Side-chain edits in a minibinder against the cyclin-dependent kinases regulatory subunit

The binder covers a patch of beta sheet and its flanking loops on the eukaryotic cyclin-dependent kinases regulatory subunit. Tyrosines, histidines and aliphatic side chains make up much of this surface, and the loops add several acidic groups. The structures and outcomes described here all come from prediction, and none from measurement.

Target sequence: MSVKDIYYSDKYYDDEYEYRHVVLPKDIAKLVPKTHLMTENEWRAIGVQQSRGWVHYMVHQPEPHILLFRRPITKT

Starting design, a helical minibinder of 84 residues: GELERIFDEAVREISEEARRDPEARRLARLVEMLESVRRARRADLAGVFLWEAARILGRSGVVPLARLVRRYYERYRAVYERLR

Computed backbone of the complex, before any changes:
Amino acid sequence: MSVKDIYYSDKYYDDEYEYRHVVLPKDIAKLVPKTHLMTENEWRAIGVQQSRGWVHYMVHQPEPHILLFRRPITKT
Amino acid sequence: GELERIFDEAVREISEEARRDPEARRLARLVEMLESVRRARRADLAGVFLWEAARILGRSGVVPLARLVRRYYERYRAVYERLR
């Protein structure tokens, strides 16, 4: 059972977005589609648990098991 | 190890360059995250963060710093692949 082994980074920011990466254990990483970036329903289905609005926006090809997320910075 | 030394040097040099760059305010959050990754000893995350930081800096127009970060990413990556 590997869902408990999913690692969630602290957030980091530029002027427009907050960013986070999520590191998947090998068994869950096999479920990541190779043809497209995942929708919210898809990354929730493989076990990623985080608030709404995060977009799987980019792939670092040497390490596809590390999911790259961003969302717009919420003002206030 | 060799990867930790590369990353420690990268964090130091990137922080110094960010202090010299008038656009450093946009970089402060990235530099803080680099330091956080180093303190957490998550060497497995250093490569992807250097890669993403270079992309963010380049998109933001901070080209000299983006090039510095990319050079460290490539050094880090080359050693990582040799050790795997």
């Amino acid at each position: 059972m590997s869902v408990k082994d999913i690692y969630y980074s602290d957030k980091y920011y530029d002027d427009e977005y907050e960013y986070r990466h999520v590191v998947l254990p090998k068994d869950i990483a096999k479920l990541v589609p190779k043809t497209h970036l995942m929708t919210e329903n898809e990354w929730r289905a493989i076990g990623v648990q985080q608030s709404r609005g995060w977009v799987h926006y980019m792939v670092h090809q040497p390490e596809p098991h590390i999911l790259l997320f961003r969302r717009p910075i919420t003002k206030t | 190890g060799e990867l930790e030394r590369i990353f420690d040097e990268a964090v130091r040099e990137i922080s110094e360059e960010a202090r010299r760059d008038p656009e450093a305010r946009r970089l402060a959050r990235l530099v803080e995250m680099l330091e956080s990754v180093r303190r957490a000893r998550r060497a497995d995350l250093a490569g992807v963060f250097l890669w993403e930081a270079a992309r963010i800096l380049g998109r933001s127009g901070v080209v000299p710093l983006a090039r510095l970060v990319r050079r460290y990413y490539e050094r880090y990556r080359a050693v990582y692949e040799r050790l795997r």

Initially, binder helix 3 lies across the sheet, helix 2 meets the target loop around Tyr12, and helix 4 meets the loop around His60. Each variant makes one edit to the template, the best design so far.

Leu30Ala shortens a helix 2 leucine that rests against target Tyr12. The variant comes out behind in the prediction. It has no reliably modelled pose, but alanine plausibly covers too little of the tyrosine ring.

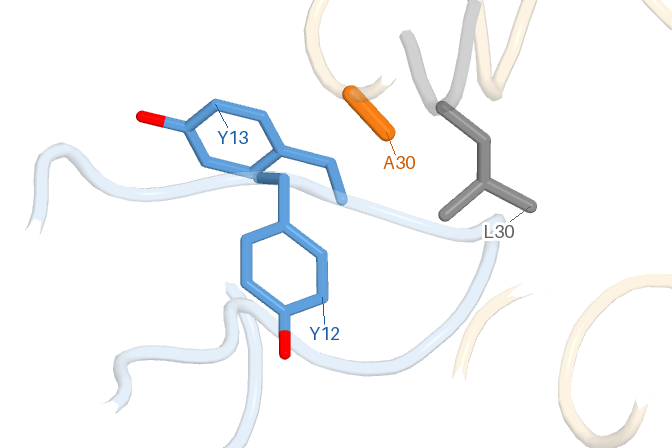
Leu30Ala beside target Tyr12 and Tyr13, with the old side chain in gray, the new one in orange and target residues in blue. In every panel, a dashed line is a polar contact in that particular model; the text follows the consensus of the predictions, so the two can differ.

Arg55Met replaces a helix 3 arginine that lies against target Met58. This edit is predicted to improve binding and enters the template. Met55 keeps the Met58 contact, and binder Asp44 now touches target Ile66. A flexible, uncharged side chain probably suits the nonpolar methionine better than one ending in a charge that needs water.

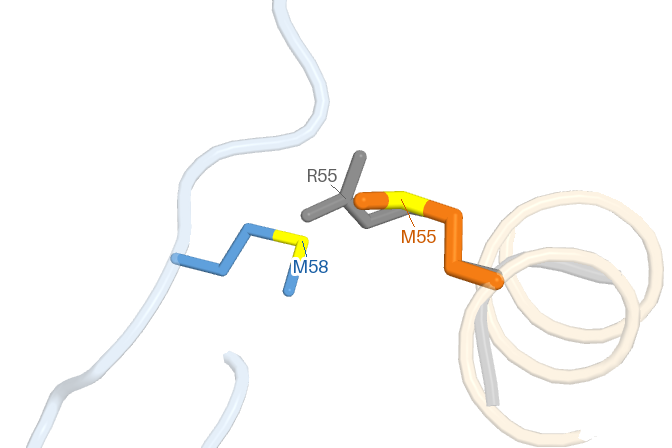
Arg55Met next to target Met58.

Ala40Lys puts a long, positive side chain at a helix 2 position with no consistent target contact. The result is a far poorer predicted binder, and its placement on the target is uncertain. The contacts offer no explanation, although lysine may simply need more room than the site allows.

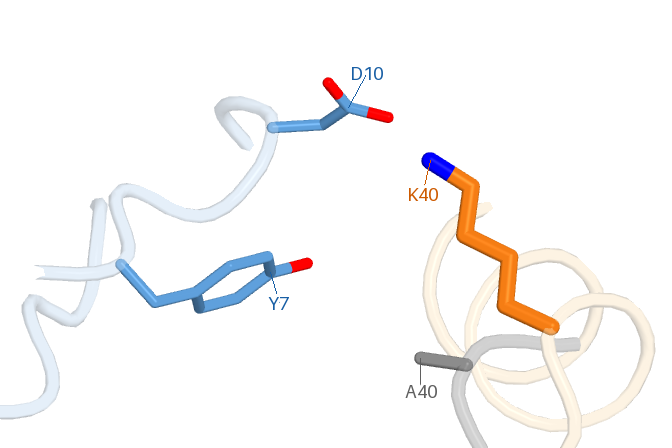
Ala40Lys overlaid on the template's pose, near target Tyr7 and Asp10.

Glu52Asp shortens a helix 3 glutamate that hydrogen-bonds to target Tyr12 and Tyr57 and also leans on Tyr12. By the score, the variant is far inferior, and no dependable pose emerges. Since the charge is unchanged, the reach of glutamate appears to matter.

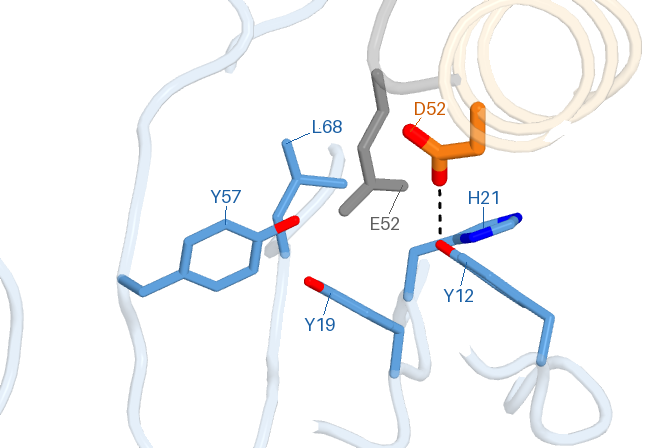
Glu52Asp among target Tyr12, Tyr19, His21, Tyr57 and Leu68.

Gly47Tyr adds an aromatic ring on helix 3, where glycine only grazes target His60. The variant comes out far ahead in the prediction and becomes the template, with Met55 retained. Tyr47 lies against target His60 and Glu63 and hydrogen-bonds to the latter. Elsewhere, binder Glu52 gains contact with target Met58, while binder Arg77 loses its salt bridge to Glu63. The ring likely fills vacant space beside this loop while giving the acid a polar partner.

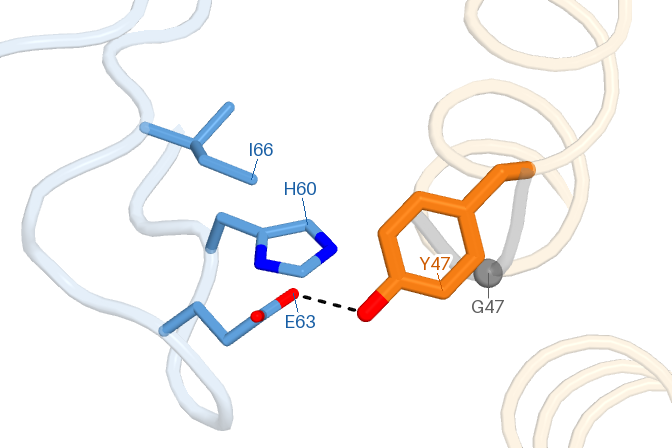
Gly47Tyr with target His60, Glu63 and Ile66.

Asp44Glu lengthens a helix 3 aspartate that, in the current template, hydrogen-bonds to target Tyr7 and His21 and sits against His21. The edit is predicted to impair binding severely. Glu44 touches target Ile66 instead and makes neither bond. Binder Ser36, Arg42 and Leu45 gain contacts, while Glu52 parts from target Met58. The extra methylene probably carries the carboxylate out of register with its two partners.

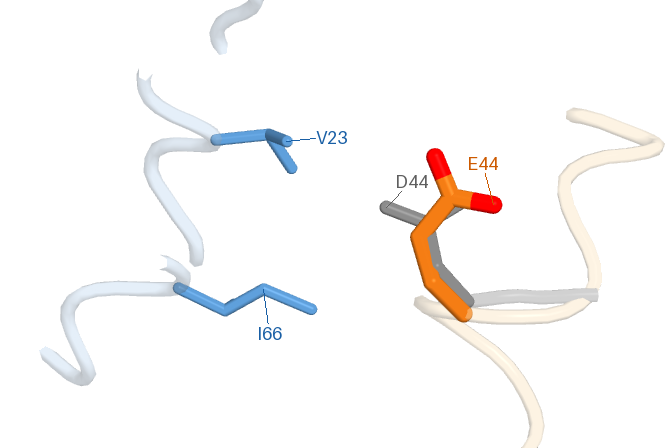
Asp44Glu near target Val23 and Ile66, with the template overlaid on the new pose.

Glu52Asp is now made in the template containing Tyr47, where the glutamate bonds to target Tyr12 and Tyr57 and touches Tyr12, Met58 and Leu68. It gives a much poorer predicted binder. Asp52 keeps both hydrogen bonds and the Leu68 contact but no longer packs against Tyr12 or Met58. This suggests that the longer side chain contributes through its fit as well as its hydrogen bonds.

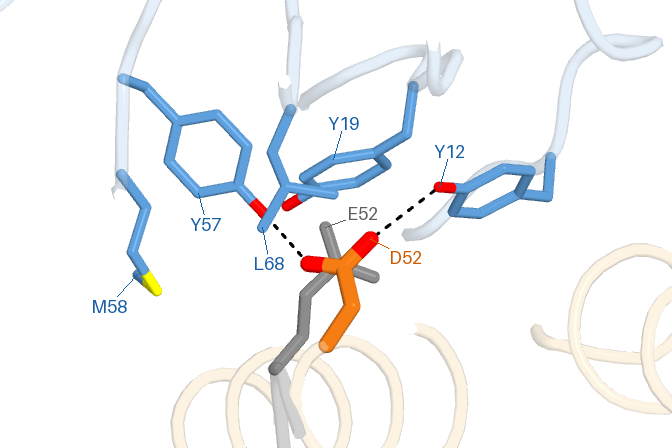
Glu52Asp surrounded by target Tyr12, Tyr19, Tyr57, Met58 and Leu68.

Arg77Phe exchanges a helix 4 arginine, in light contact with target Pro62 and Glu63, for a nonpolar ring. The variant falls far behind in the prediction and cannot be placed with confidence. A positive charge near Glu63 may be useful even without a stable salt bridge.

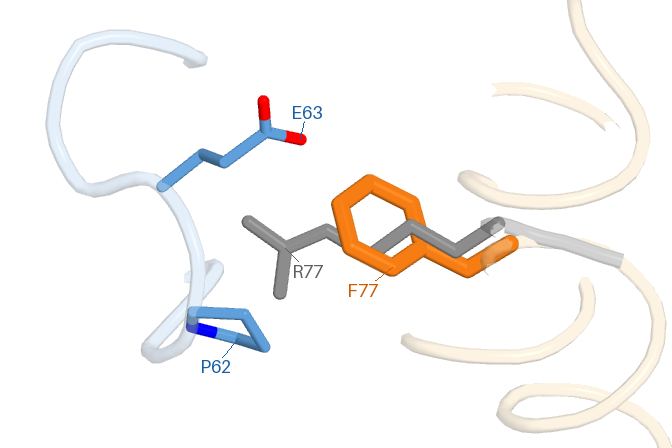
Arg77Phe superimposed on the template's pose, beside target Pro62 and Glu63.

Tyr47Ala removes the ring that contacts target His60 and Glu63, along with its hydrogen bond to Glu63. The variant is inferior by the score. Ala47 only brushes Glu63, and binder Glu52 loses target Met58. New contacts from binder Met33 and Ser36 to target Asp10, and from Phe49 to target His21, do not make up the difference. Glycine and alanine both trail tyrosine, which supports a need for a larger side chain here.

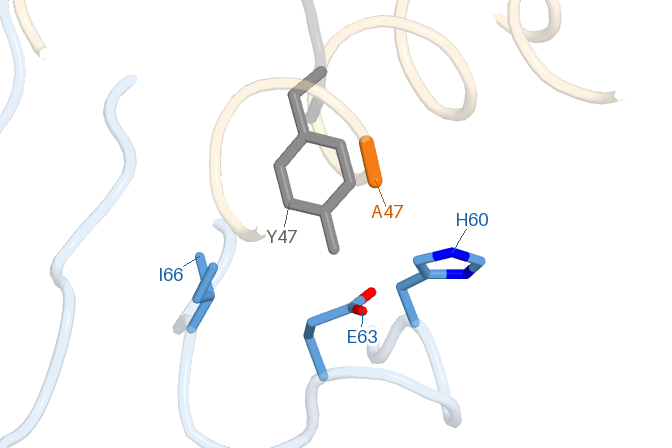
Tyr47Ala facing target His60, Glu63 and Ile66.

Glu52Gly deletes the side chain that links target Tyr12 and Tyr57 and lies against Met58 and Leu68. Binding is predicted to be greatly impaired. Gly52 makes no lasting contact, and binder Tyr73 loses its hydrogen bond to target His60, although Met33 gains target Asp10. The missing bonds and packing are the likely cause, and glycine may also loosen the helix.

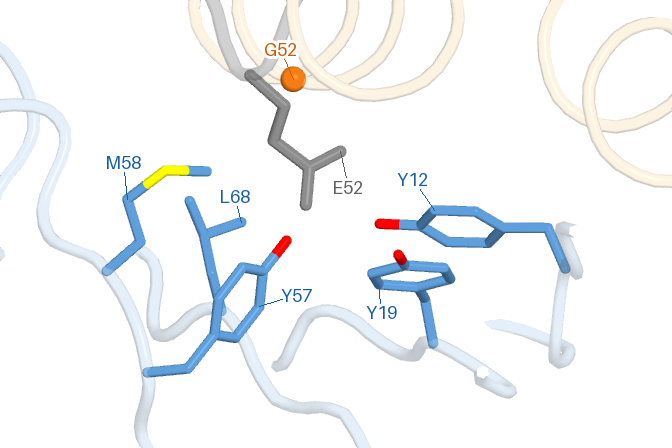
Glu52Gly with target Tyr12, Tyr19, Tyr57, Met58 and Leu68.

Ile56Phe enlarges a helix 3 residue that has only marginal contact with target Met58. This is a far poorer predicted binder, with no trustworthy pose. The rigid ring may not fit, but there are no contacts to confirm that.

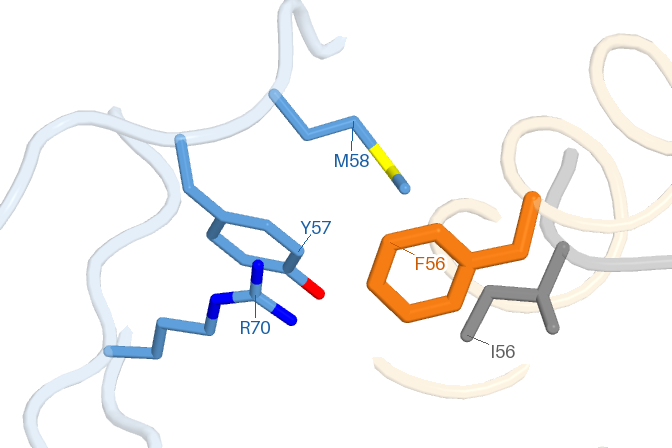
Ile56Phe overlaid on the template's pose, near target Tyr57, Met58 and Arg70.

Val37Ser substitutes a small polar residue for a helix 2 valine that touches target Tyr12. The prediction puts the variant far behind. Ser37 has no regular partner on the target, and binder Glu52 loses its contact with target Met58. Valine probably supplies nonpolar cover for the tyrosine that serine cannot.

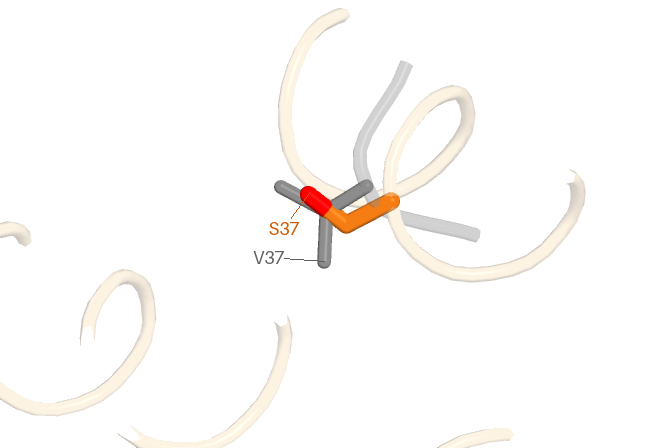
Val37Ser with the template overlaid on the new pose and no target residue close enough to draw.

Arg75Leu makes a helix 4 position nonpolar where the arginine has no persistent contact with the target. The variant is far inferior by the score, and its binding mode is unresolved. Interface contacts do not account for this, so the effect may lie within the binder itself.

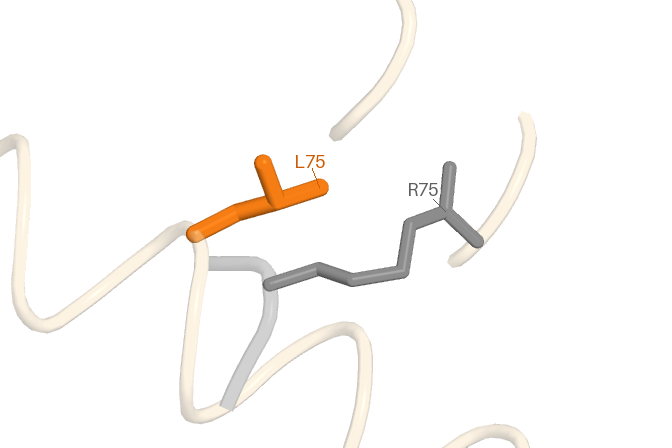
Arg75Leu superimposed on the template's pose, with no target residue near enough to show.

Arg77Tyr places a ring with a hydroxyl where arginine skims target Pro62 and Glu63. The edit is predicted to impair binding sharply. Tyr77 settles against Glu63, and binder Met33 gains contacts with target Tyr13 and Asp14. However, target His60 loses its packing with binder Tyr47 and its hydrogen bond to Tyr73, and binder Val48 leaves target Leu68. The new contacts seem to come at the expense of more valuable ones.

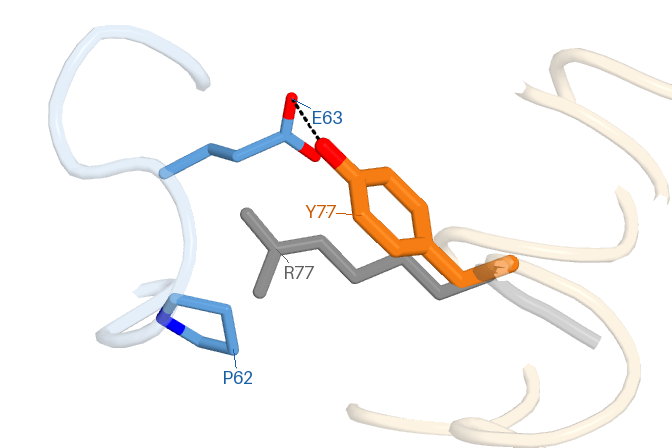
Arg77Tyr beside target Pro62 and Glu63.

Arg77Asn swaps the same arginine, at the edge of target Pro62 and Glu63, for a short neutral amide. The variant comes out far behind in the prediction. The binder adopts a different pose, in which Asn77 touches target Met58 and hydrogen-bonds to the backbone of Val59 and Gln61. Phenylalanine, tyrosine and asparagine all lack arginine's charge and flexible reach, which may explain their shared outcome.

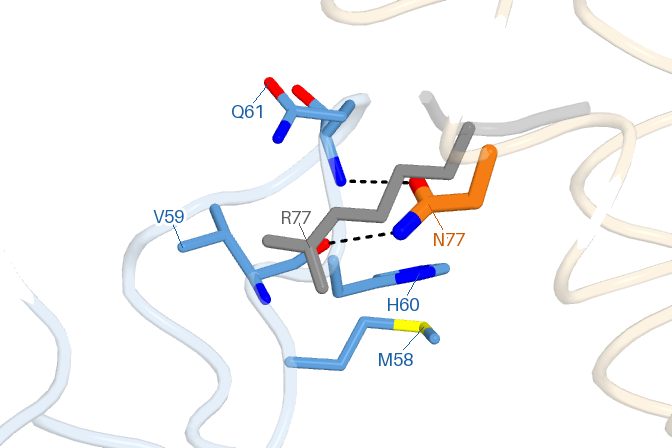
Arg77Asn with target Met58, Val59, His60 and Gln61, the template overlaid on the new pose.

Leu45Asn introduces an amide where a helix 3 leucine sits against target Asp10 and Tyr12. A much poorer predicted binder results, without a well-defined pose. The two residues are fairly close in size, so the loss of nonpolar surface against Tyr12 is a reasonable explanation.

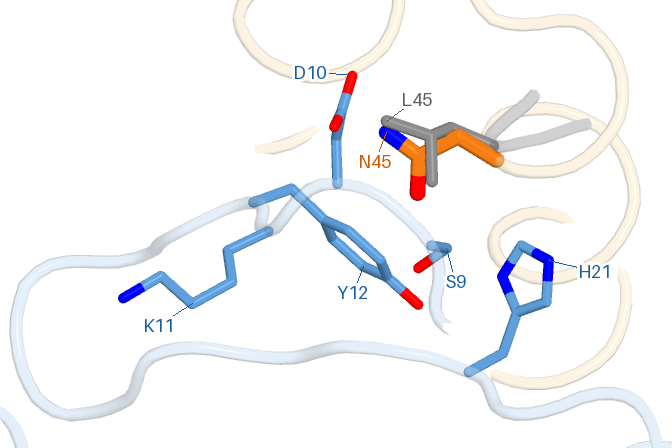
Leu45Asn laid onto the template's pose, near target Asp10, Tyr12 and His21.

Tyr73Gln replaces a helix 4 tyrosine that hydrogen-bonds to target His60 and rests on His60 and Pro62. By the score it is far inferior, and the modelled arrangement is unreliable. Glutamine can form hydrogen bonds, but it probably cannot reproduce the broad, flat contact of the ring.

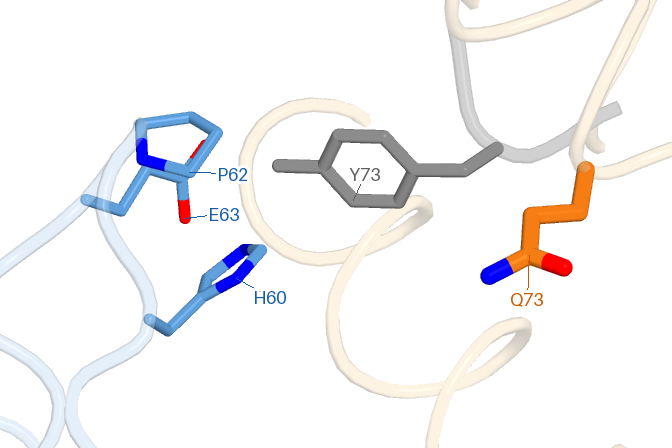
Tyr73Gln next to target His60, Pro62 and Glu63.

Tyr73Val puts a short nonpolar residue in place of that same partner of target His60 and Pro62. This edit is predicted to impair binding greatly. Val73 makes no sustained contact, and binder Met33 loses target Tyr12. Neither polarity nor hydrophobicity alone appears sufficient at this position.

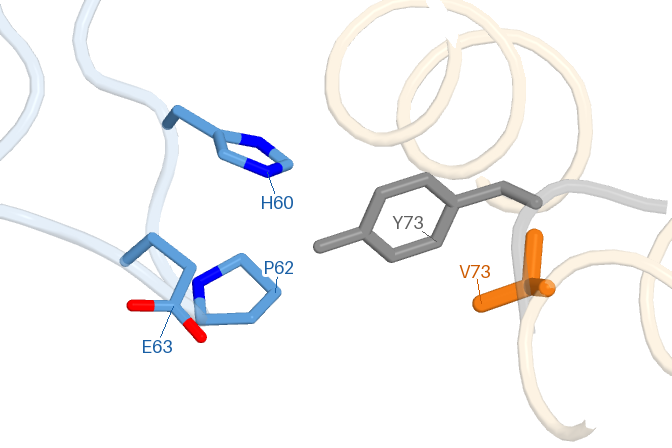
Tyr73Val facing target His60, Pro62 and Glu63.

Leu45Arg brings a positive charge to the site where leucine contacts target Asp10 and Tyr12. The variant lands far behind in the prediction, with no convincing pose. Although Asp10 offers a possible salt bridge, the arginine and asparagine results together suggest that this site needs nonpolar packing.

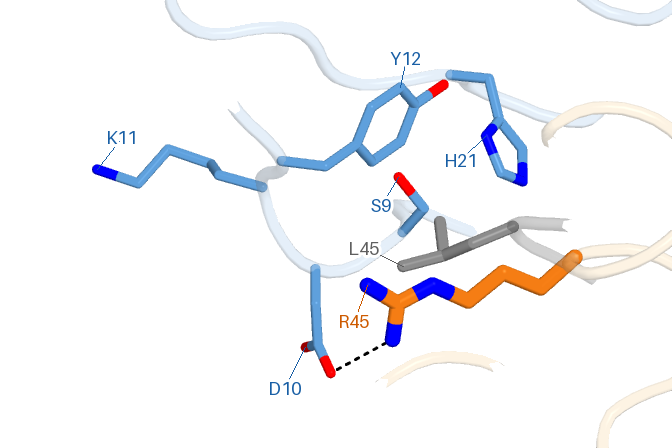
Leu45Arg overlaid on the template's pose, near target Asp10, Lys11 and Tyr12.

The best design overall is Arg55Met + Gly47Tyr, a far better predicted binder than the starting design, with a confidently modelled interface.

Final sequence: GELERIFDEAVREISEEARRDPEARRLARLVEMLESVRRARRADLAYVFLWEAAMILGRSGVVPLARLVRRYYERYRAVYERLR

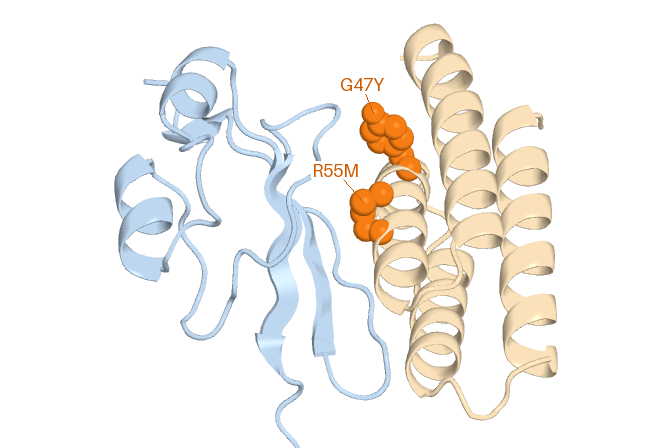
The final complex, with the target in pale blue, the binder in pale orange and the side chains of Tyr47 and Met55 as orange spheres.

The predictions favor a binder whose helix 3 carries the center of the interface, with acids of the appropriate length. Position 52 needs glutamate, which bonds to target Tyr12 and Tyr57 while packing against Met58 and Leu68. Position 44 prefers aspartate, which bonds to target Tyr7 and His21. On one side, tyrosines at binder positions 47 and 73 offer rings and hydrogen bonds to the target loop from His60 to Glu63, and an uncharged methionine at 55 meets target Met58. On the other, nonpolar Val37 and Leu45 cover target Tyr12. Binder Met33, Val48 and Trp51 also sit in the modelled interface, although no variant tests them.

The predictions disfavor swapping the two acids for one another, shrinking either tyrosine, and making the residues that cover target Tyr12 smaller or more polar. They also favor keeping binder Ala40, Ile56, Arg75 and Arg77, whose results show that a position with little direct contact is not necessarily free to change.